The target, a pentapeptide repeat-containing protein from a Flavobacteriaceae bacterium: MTEDKDFKNIDFTQLKQEGKEYENCSFTNCNFSNAHISNFLFSECIFEQSDLSMAQVTNTSFQDCTFNQCKLVGISWEHCNTFLLSFSFNFCQLNLGSFFELNLKNSHFTQCELHEVDFSQANMAGLYLDNCDLKGAIFERTNLRNTNFKAASNYSIDPESNPLKGAKFSSDGLEGLLEKYQLNISHD

The starting design, a minibinder of 94 residues: MERLLNITFRVRRERDPDDPDRVEIDVIMRAIYQDPDGELFLKRVRFTFEDDDDDADDAILAALEALAAEVAGGPPVVTRVNPDRGVYEATLLN

A model of the two together, with the target as the first chain:
């Protein structure tokens, strides 16, 4: 158990040990890229300007964790331990990741790149996606009830396969519900 | 020139409503590559097959190992990450 520590400019990519626990720690400009952090526990941790791209998160716990200005490309978040899973992403690059089947109601996304992220079967009910770029993001049987897309961009959502009751859109974004029809839309 | 970095699988198993001894198995493979410029990209492959319910666990692992070996160009090890949720991963042996 490591508590109340601030790690700066640390390279974590050589870790082969499982089951490390961090509580109330911060990681600034740290390298977790391709790191083997399976079975790690992060509780109330903050990651700043760090790279976790392609990290192996099998049974990794994230309990009340925040990621600011982080690169998190290609992470399969559904491999995480789901007990008390709660994370917030601000100004993060999350491209190519997956939140398959996760319950995201206690999670937050603000100012994130979410290119080609798989949200299939996730619970995103009531979620805000403010200033998030959803280019290529996949929504299949995703609970989008009351989800707020007003400040999101580049989404493509089939309204016939995703529950959308109460979801919020700006008028500029409504064409994202029509992409399956391959319309020729003029912006005069 | 592309370098394969990661393979994961999602497997869905649905019993045939007309034949309870048969299951349909739907597999999605996600493979992440790095191109020569260092950029990451994703390829998805989806396929289905049927098998006897009694044999399905072994058939699933065999199919995943065969697919991963074809993509990786060598014998990977497929592990059960969360089999109750149909989640598997291939460890590349290079």
């Amino acid at each position: 158990m490591t508590e109340d520590k601030d790690f700066k400019n640390i390279d974590f990519t050589q870790l082969k040990q499982e089951g490390k626990e961090y509580e109330n720690c911060s990681f600034t400009n740290c390298n977790f890229s391709n790191a083997h952090i399976s079975n790690f526990l992060f509780s109330e941790c903050i990651f700043e300007q760090s790279d976790l791209s392609m990290a192996q998160v099998t049974n990794t716990s994230f309990q009340d964790c925040t990621f600011n200005q982080c690169k998190l490309v290609g992470i399969s978040w559904e491999h995480c331990n789901t007990f008390l899973l709660s994370f917030s992403f601000n100004f993060c690059q999350l491209n190519l990741g997956s939140f398959f089947e996760l319950n995201l109601k206690n999670s937050h996304f603000t100012q994130c790149e979410l290119h080609e992220v798989d949200f299939s079967q996730a619970n995103m009910a009531g979620l805000y996606l403010d200033n998030c770029d959803l280019k290529g993001a996949i929504f299949e049987r995703t609970n989008l009830r009351n989800t707020n897309f007003k400040a999101a961009s580049n989404y493509s959502i089939d309204p016939e396969s995703n529950p959308l009751k109460g979801a919020k859109f700006s008028s500029d974004g409504l064409e994202g519900l029509l992409e399956k029809y391959q319309l020729n839309i003029s912006h005069d | 020139m592309e370098r394969l970095l990661n393979i994961t699988f999602r497997v869905r198993r649905e019993r045939d409503p007309d034949d309870p001894d048969r299951v349909e198995i739907d597999v999605i493979m996600r493979a992440i590559y790095q191109d020569p410029d260092g950029e990451l990209f994703l390829k998805r492959v989806r396929f289905t097959f049927e098998d006897d319910d009694d044999d399905a666990d072994d058939a699933i692992l065999a199919a995943l190992e065969a697919l991963a070996a074809e993509v990786a160009g060598g014998p990977p090890v497929v592990t059960r990450v969360n089999p109750d949720r149909g989640v598997y991963e291939a460890t590349l042996l290079n």

The site on the target had a largely nonpolar patch, formed by M54, V73, G74 and L96, and a more polar region where the acids E78, E101, D118 and E140 lay among H79, F100 and R141. The binder met it mostly with beta strands. Its L5, N6, I32 and L40 gathered around the target's M54, its V81 and V87 rested on the target's H79, and its arginines at 10, 30, 46 and 85 supplied salt bridges or hydrogen bonds.

Every structure and every effect of a substitution that we will discuss was computed, and none was measured. Each round made substitutions in the current lead, the best binder design up to that point.

## Round 1

The predicted outcome of I32->L/R85->E was a large loss of binding. The binder's I32 had nestled against the target's M54 and G74, while R85 had reached from a binder loop to the target's E101 and the backbone of E78 and F100. The variant could not be placed reliably, so we have no new contacts to inspect. An acid facing E101 was a plausible culprit, though the leucine may have contributed.

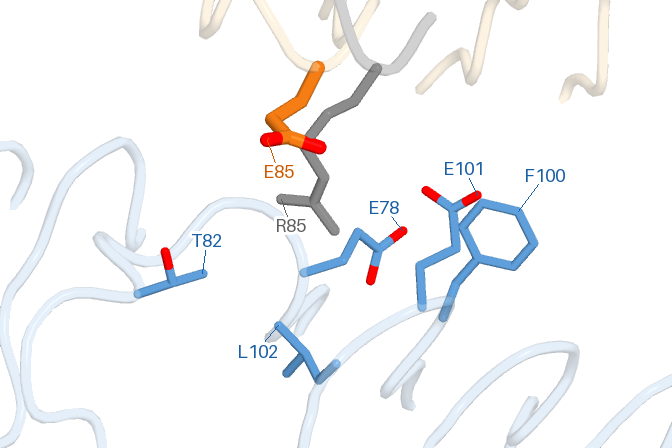
The binder's R85->E near the target's E78, F100 and E101, with the old side chain in gray, the new one in orange and target residues in blue. Each close-up shows one of several predicted models, with close polar atoms joined by dashes; the discussion ignores those that don't recur across predictions.

## Round 2

Checked in silico, R30->K/R85->H looked like a severe downgrade. Both binder arginines had hydrogen-bonded to the target's backbone, R30 from the second strand to L96, and no dependable arrangement emerged without them. Lysine keeps the charge but lacks arginine's broad, hydrogen-bonding head, and histidine is shorter and mostly neutral. Either could have been a poor stand-in.

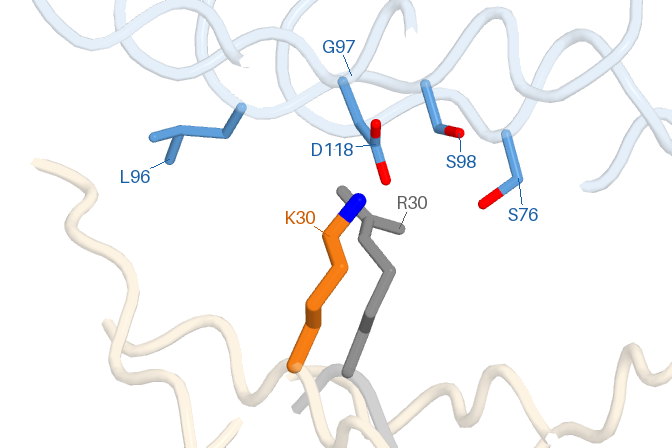
The binder's R30->K beside the target's L96, G97 and D118.

## Round 3

R10->P/R30->E/R46->Q was expected to weaken binding. On the binder's first strand, R10 had lain against the target's F100 and paired with D118, whereas proline only grazed E78. The binder's new E30 sat near the like-charged D118, and Q46 gave up the salt bridge to the target's E140. Removing positive charge opposite an acidic surface probably hurt, and proline also tends to disrupt strands.

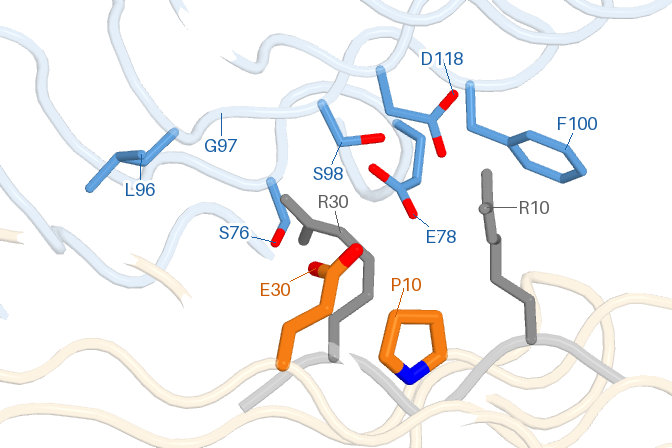
The binder's R30->E and R10->P, with the target's E78, L96, F100 and D118.

## Round 4

The computed outcome of L5->H/L40->F was no real change in binding. The binder's H5 stayed on the target's M54 and added a hydrogen bond to N34, while F40, on the binder's third strand, covered M54 and V73 as leucine had. Elsewhere, the binder's E89 found the target's T58, but R46 lost its salt bridge. Gains and losses may have cancelled, and neither substitution was kept.

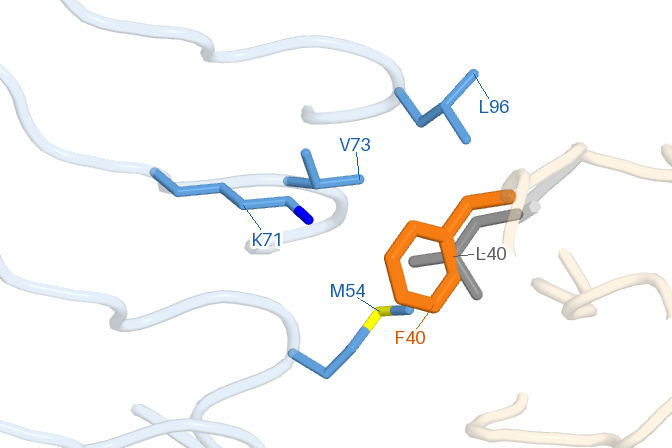
The binder's L40->F next to the target's M54 and V73.

## Round 5

Once modelled, T8->L/R85->Y looked like a downgrade. On the binder's first strand, L8 settled against the target's H79, which threonine had only brushed. Tyrosine, however, traded the arginine's salt bridge and backbone hydrogen bonds for a faint touch on the target's T82, and the binder's L40 slipped off M54. New polar contacts from the binder's R10, R12 and R30 apparently could not compensate.

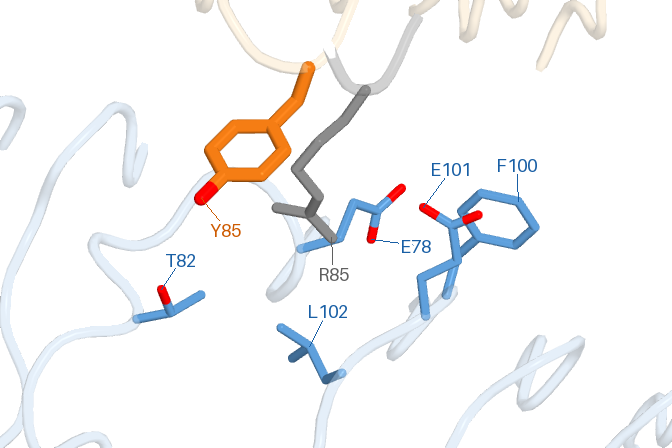
The binder's R85->Y among the target's E78, T82, F100 and E101.

## Round 6

L5->Q/I32->L/F41->M was expected to reduce binding. The binder's Q5 still leaned on the target's M54, and position 41 remained at the fringe of the target's L96. The clearest shift was at 32, where leucine kept the target's G74 but exchanged M54 for L96. Isoleucine's branching may fit that spot better, although this round could not separate the substitutions.

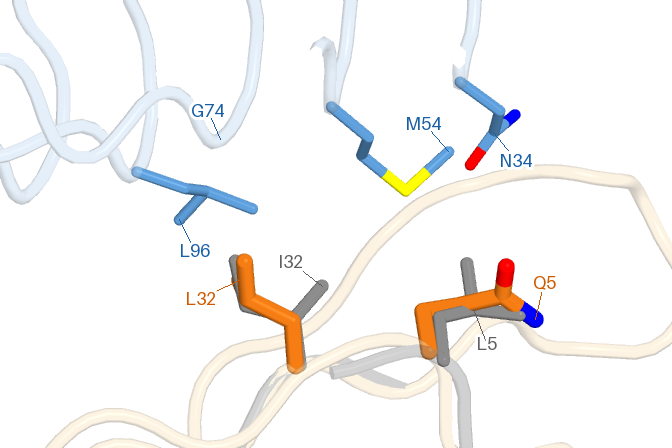
The binder's I32->L and L5->Q around the target's M54, G74 and L96.

## Round 7

The predicted outcome of F41->M/L42->I was a loss of binding. Locally, these third-strand changes seemed harmless: the binder's M41 skimmed the target's L96 as before, and I42 made firmer contact with it. Farther away, the binder's R10 lost its salt bridge to the target's D118, R30 left the backbone of L96 for E78 and S98, and R85 let go of the backbone of F100. That reshuffling of binder arginines may explain the cost.

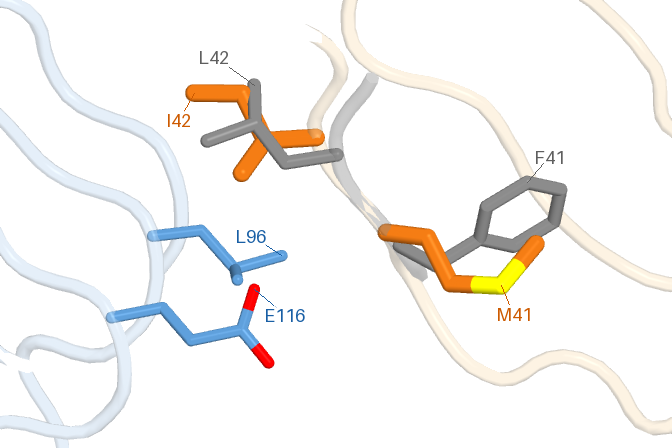
The binder's L42->I and F41->M near the target's L96 and E116.

## Round 8

Checked computationally, F41->S/R85->E looked like a step down. Serine, like phenylalanine, hardly reached the target's L96. Glutamate at 85 kept none of the arginine's partners, and the binder's V81 came away from the target's H79. As in the first round, repulsion from the target's E101 was a reasonable suspect, but again a second substitution clouded the picture.

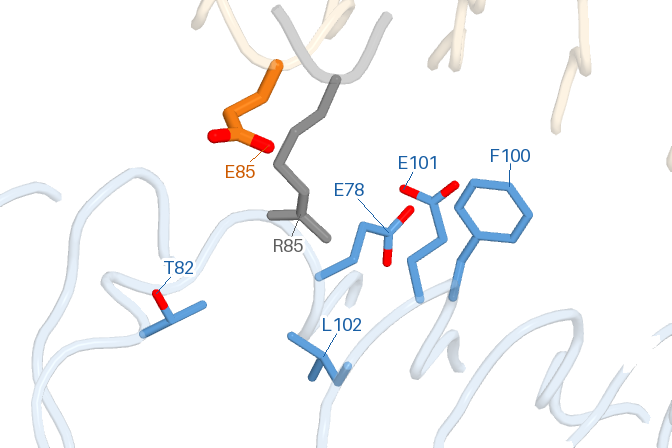
The binder's R85->E, with the target's E78, F100 and E101.

## Round 9

L5->Q/T91->A was expected to leave binding about as it was. Glutamine loosened the binder's contact with the target's M54, and position 91, on the fifth strand, had no lasting contact before or after. Together with the earlier histidine, this suggested that position 5 was fairly tolerant. The starting design remained the current lead.

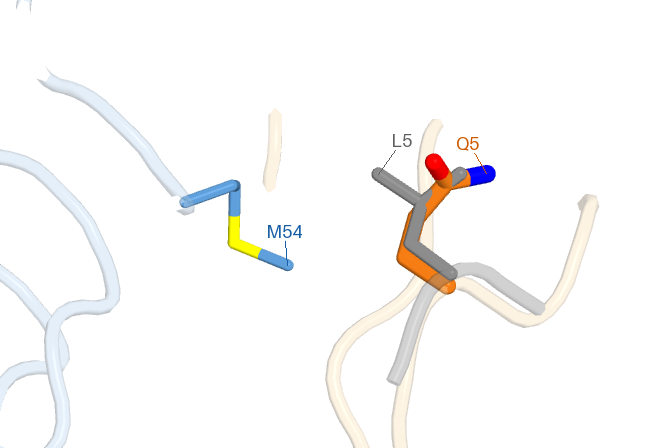
The binder's L5->Q beside the target's M54.

## Round 10

The modelled outcome of F41->N/L42->F was a large loss of binding. Both binder residues had made only glancing contact with the target's L96, and L42 with E116 as well, so the contacts did not explain why the variant found no convincing fit. Perhaps the substitutions disturbed the binder's own strand.

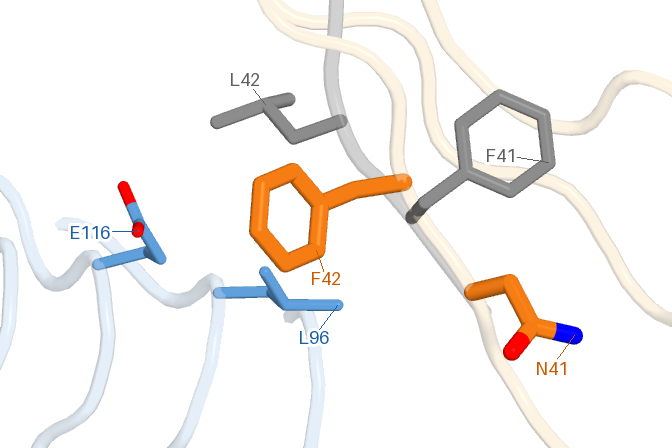
The binder's L42->F and F41->N, with the target's L96 and E116.

## Round 11

Checked in silico, N6->K/E89->Q looked like an upgrade. On the binder's first strand, lysine preserved asparagine's contact with the target's M54 and added hydrogen bonds to S76 and the backbone of G74. On the fifth strand, Q89 lay against the target's H79, which glutamate had scarcely met. The binder's R10 also picked up the target's S120 and E140.

Lysine's longer reach and the removal of an acid facing an acidic target could both have helped. The pair was carried forward in the current lead.

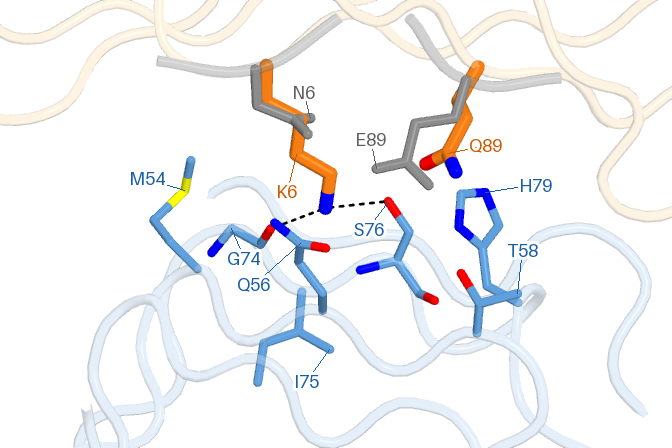
The binder's N6->K and E89->Q among the target's M54, G74, S76 and H79.

## Round 12

R10->Y/E14->N/R30->F was expected to weaken binding drastically. In the current lead, R10 had paired with the target's D118 and E140, E14 with the target's R141, and R30 had hydrogen-bonded to the target's backbone at L96, G97 and E116. No trustworthy complex emerged for the variant. Neutral replacements could not rebuild the salt bridges, and a phenylalanine ring cannot donate those hydrogen bonds, so the polar network probably gave way.

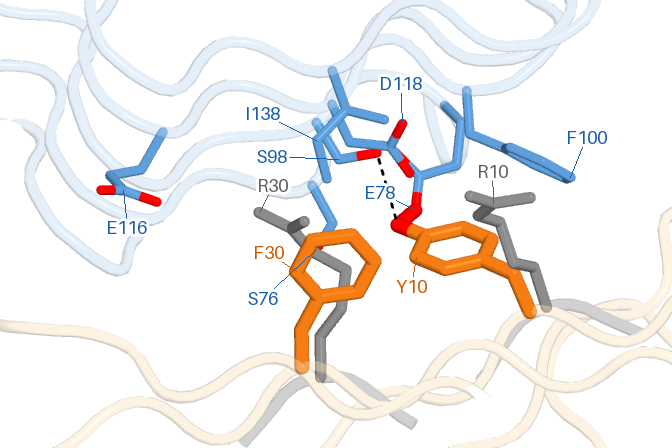
The binder's R10->Y and R30->F near the target's F100, E116 and D118.

## Round 13

The predicted outcome of F41->I/Q89->S was a loss of binding. The binder's position 41 stayed marginal to the target's L96, while the short serine barely reached the target's H79, where glutamine had rested. That offered one explanation. Notice, though, that every variant replacing F41 had fared worse, hinting at a structural role that its target contacts did not reveal.

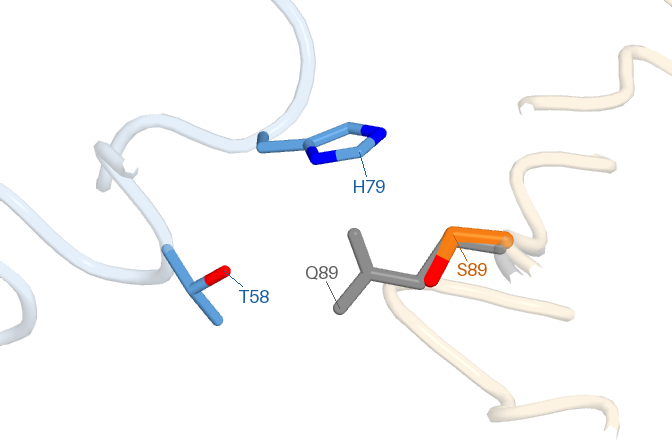
The binder's Q89->S beside the target's T58 and H79.

## Round 14

Once modelled, R10->H/R15->P looked like a major upgrade. The binder's R10 had formed salt bridges with the target's D118 and E140. Histidine gave those up but stayed on F100, fitted against E78 and D118, and hydrogen-bonded to E78, S98 and D118. Meanwhile, the binder's R30 took up a salt bridge with D118, although L40 lost the target's V73.

A compact polar ring may have suited this spot in a way that proline and the bulkier tyrosine did not. Position 15 had no stable target contact either way, but its proline could have altered the strand, so histidine cannot take sole credit. Both substitutions joined the current lead.

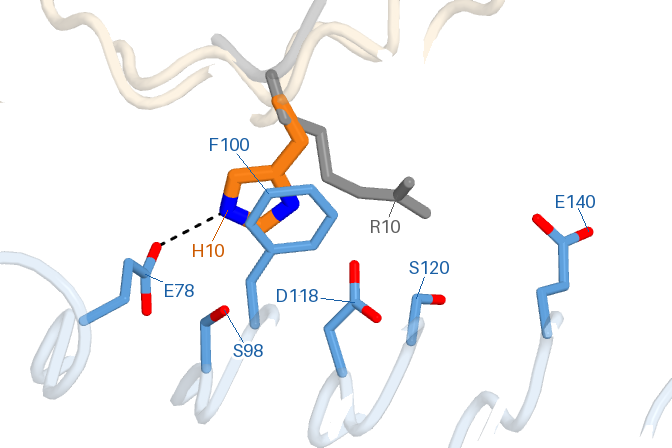
The binder's R10->H among the target's E78, S98, F100 and D118.

## Round 15

R12->Y/L42->F/R85->H was expected to weaken binding sharply. The binder's R12 had pressed against the target's R141 despite their like charges, so tyrosine might have seemed a relief. But the binder also gave up R85, the partner of the target's E101, and gained bulk at the lightly engaged position 42. The variant had no reliable placement, as in the earlier rounds containing L42->F or R85->H, which left the tyrosine's own effect unknown.

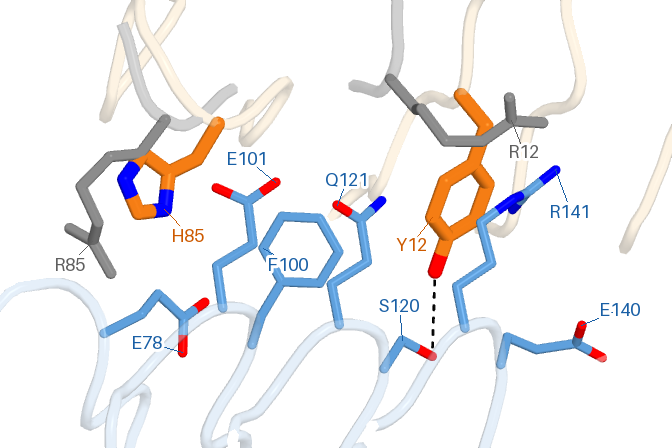
The binder's R85->H and R12->Y, with the target's E101 and R141.

## Round 16

The computed outcome of E14->D/L40->Y/V87->I was a gain in binding. The binder's Y40 spanned the target's M54 and V73, where leucine had been holding only M54. On the binder's fifth strand, I87 kept the target's E78 and F100 but not H79, and the shorter D14 lost the salt bridge to the target's R141.

Elsewhere, the binder's L42 settled onto the target's L96 and R44 paired with E140, while the binder's T8 and H10 lost H79 and S98, respectively. Fuller coverage of the nonpolar patch may have outweighed those losses, although phenylalanine at 40 had brought no evident benefit when leucine still reached V73. All three substitutions were kept.

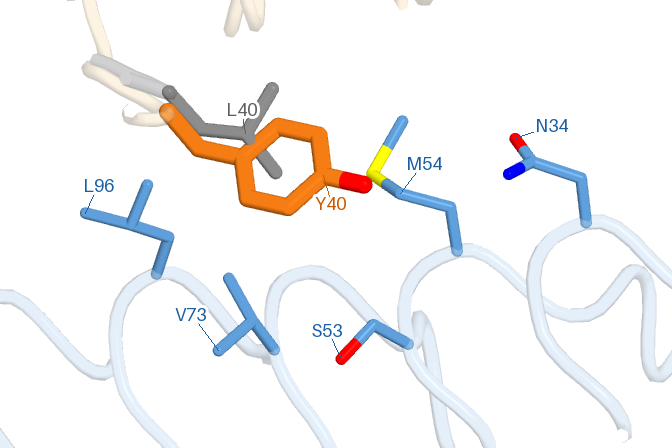
The binder's L40->Y beside the target's M54, V73 and L96.

## The design and its lessons

That last variant was the best overall, with predicted binding far better than that of the starting design. It carried N6->K/H10 in place of R10, along with E14->D/R15->P/L40->Y/V87->I/E89->Q.

Its sequence: MERLLKITFHVRRDPDPDDPDRVEIDVIMRAIYQDPDGEYFLKRVRFTFEDDDDDADDAILAALEALAAEVAGGPPVVTRVNPDRGIYQATLLN

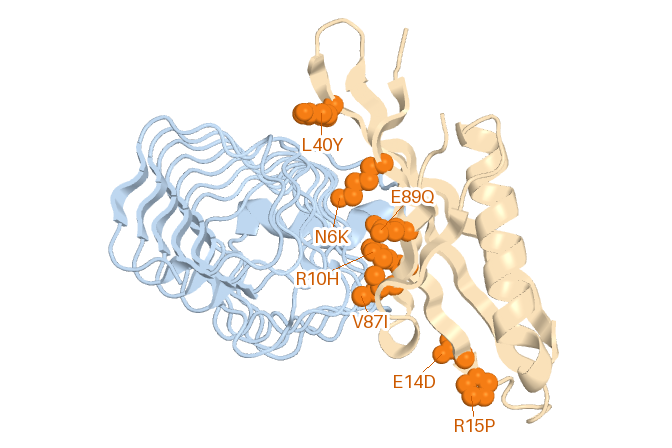
The whole final complex, with the target in pale blue, the binder in pale orange and the side chains that differ from the start as orange spheres.

So what did this target want from a binder? Since the substitutions always came in groups, the preference at any one position remained an inference. Over the target's M54, V73 and G74, the predictions favored hydrophobic cover, with isoleucine at binder position 32 and a large side chain such as tyrosine at 40. Beside them, they favored a long hydrogen-bond donor, lysine, at 6, while position 5 was more forgiving.

Across the acidic region, they favored a compact polar ring, histidine, at binder position 10, against the target's E78, F100 and D118. They favored arginine at 30 and 85, where it could engage both an acid and the target's backbone, and the best design retained arginines at 44 and 46 opposite E140. Uncharged side chains at binder positions 81, 87 and 89 covered the target's H79, E78 and F100.

The predictions disfavored designs that replaced the binder's R30 or R85, whether with acids, aromatic rings or, at 30, even lysine. They also went against designs with leucine at 32, phenylalanine at 42 or serine at 89, and against every one that replaced F41, a binder residue that hardly touched the target at all.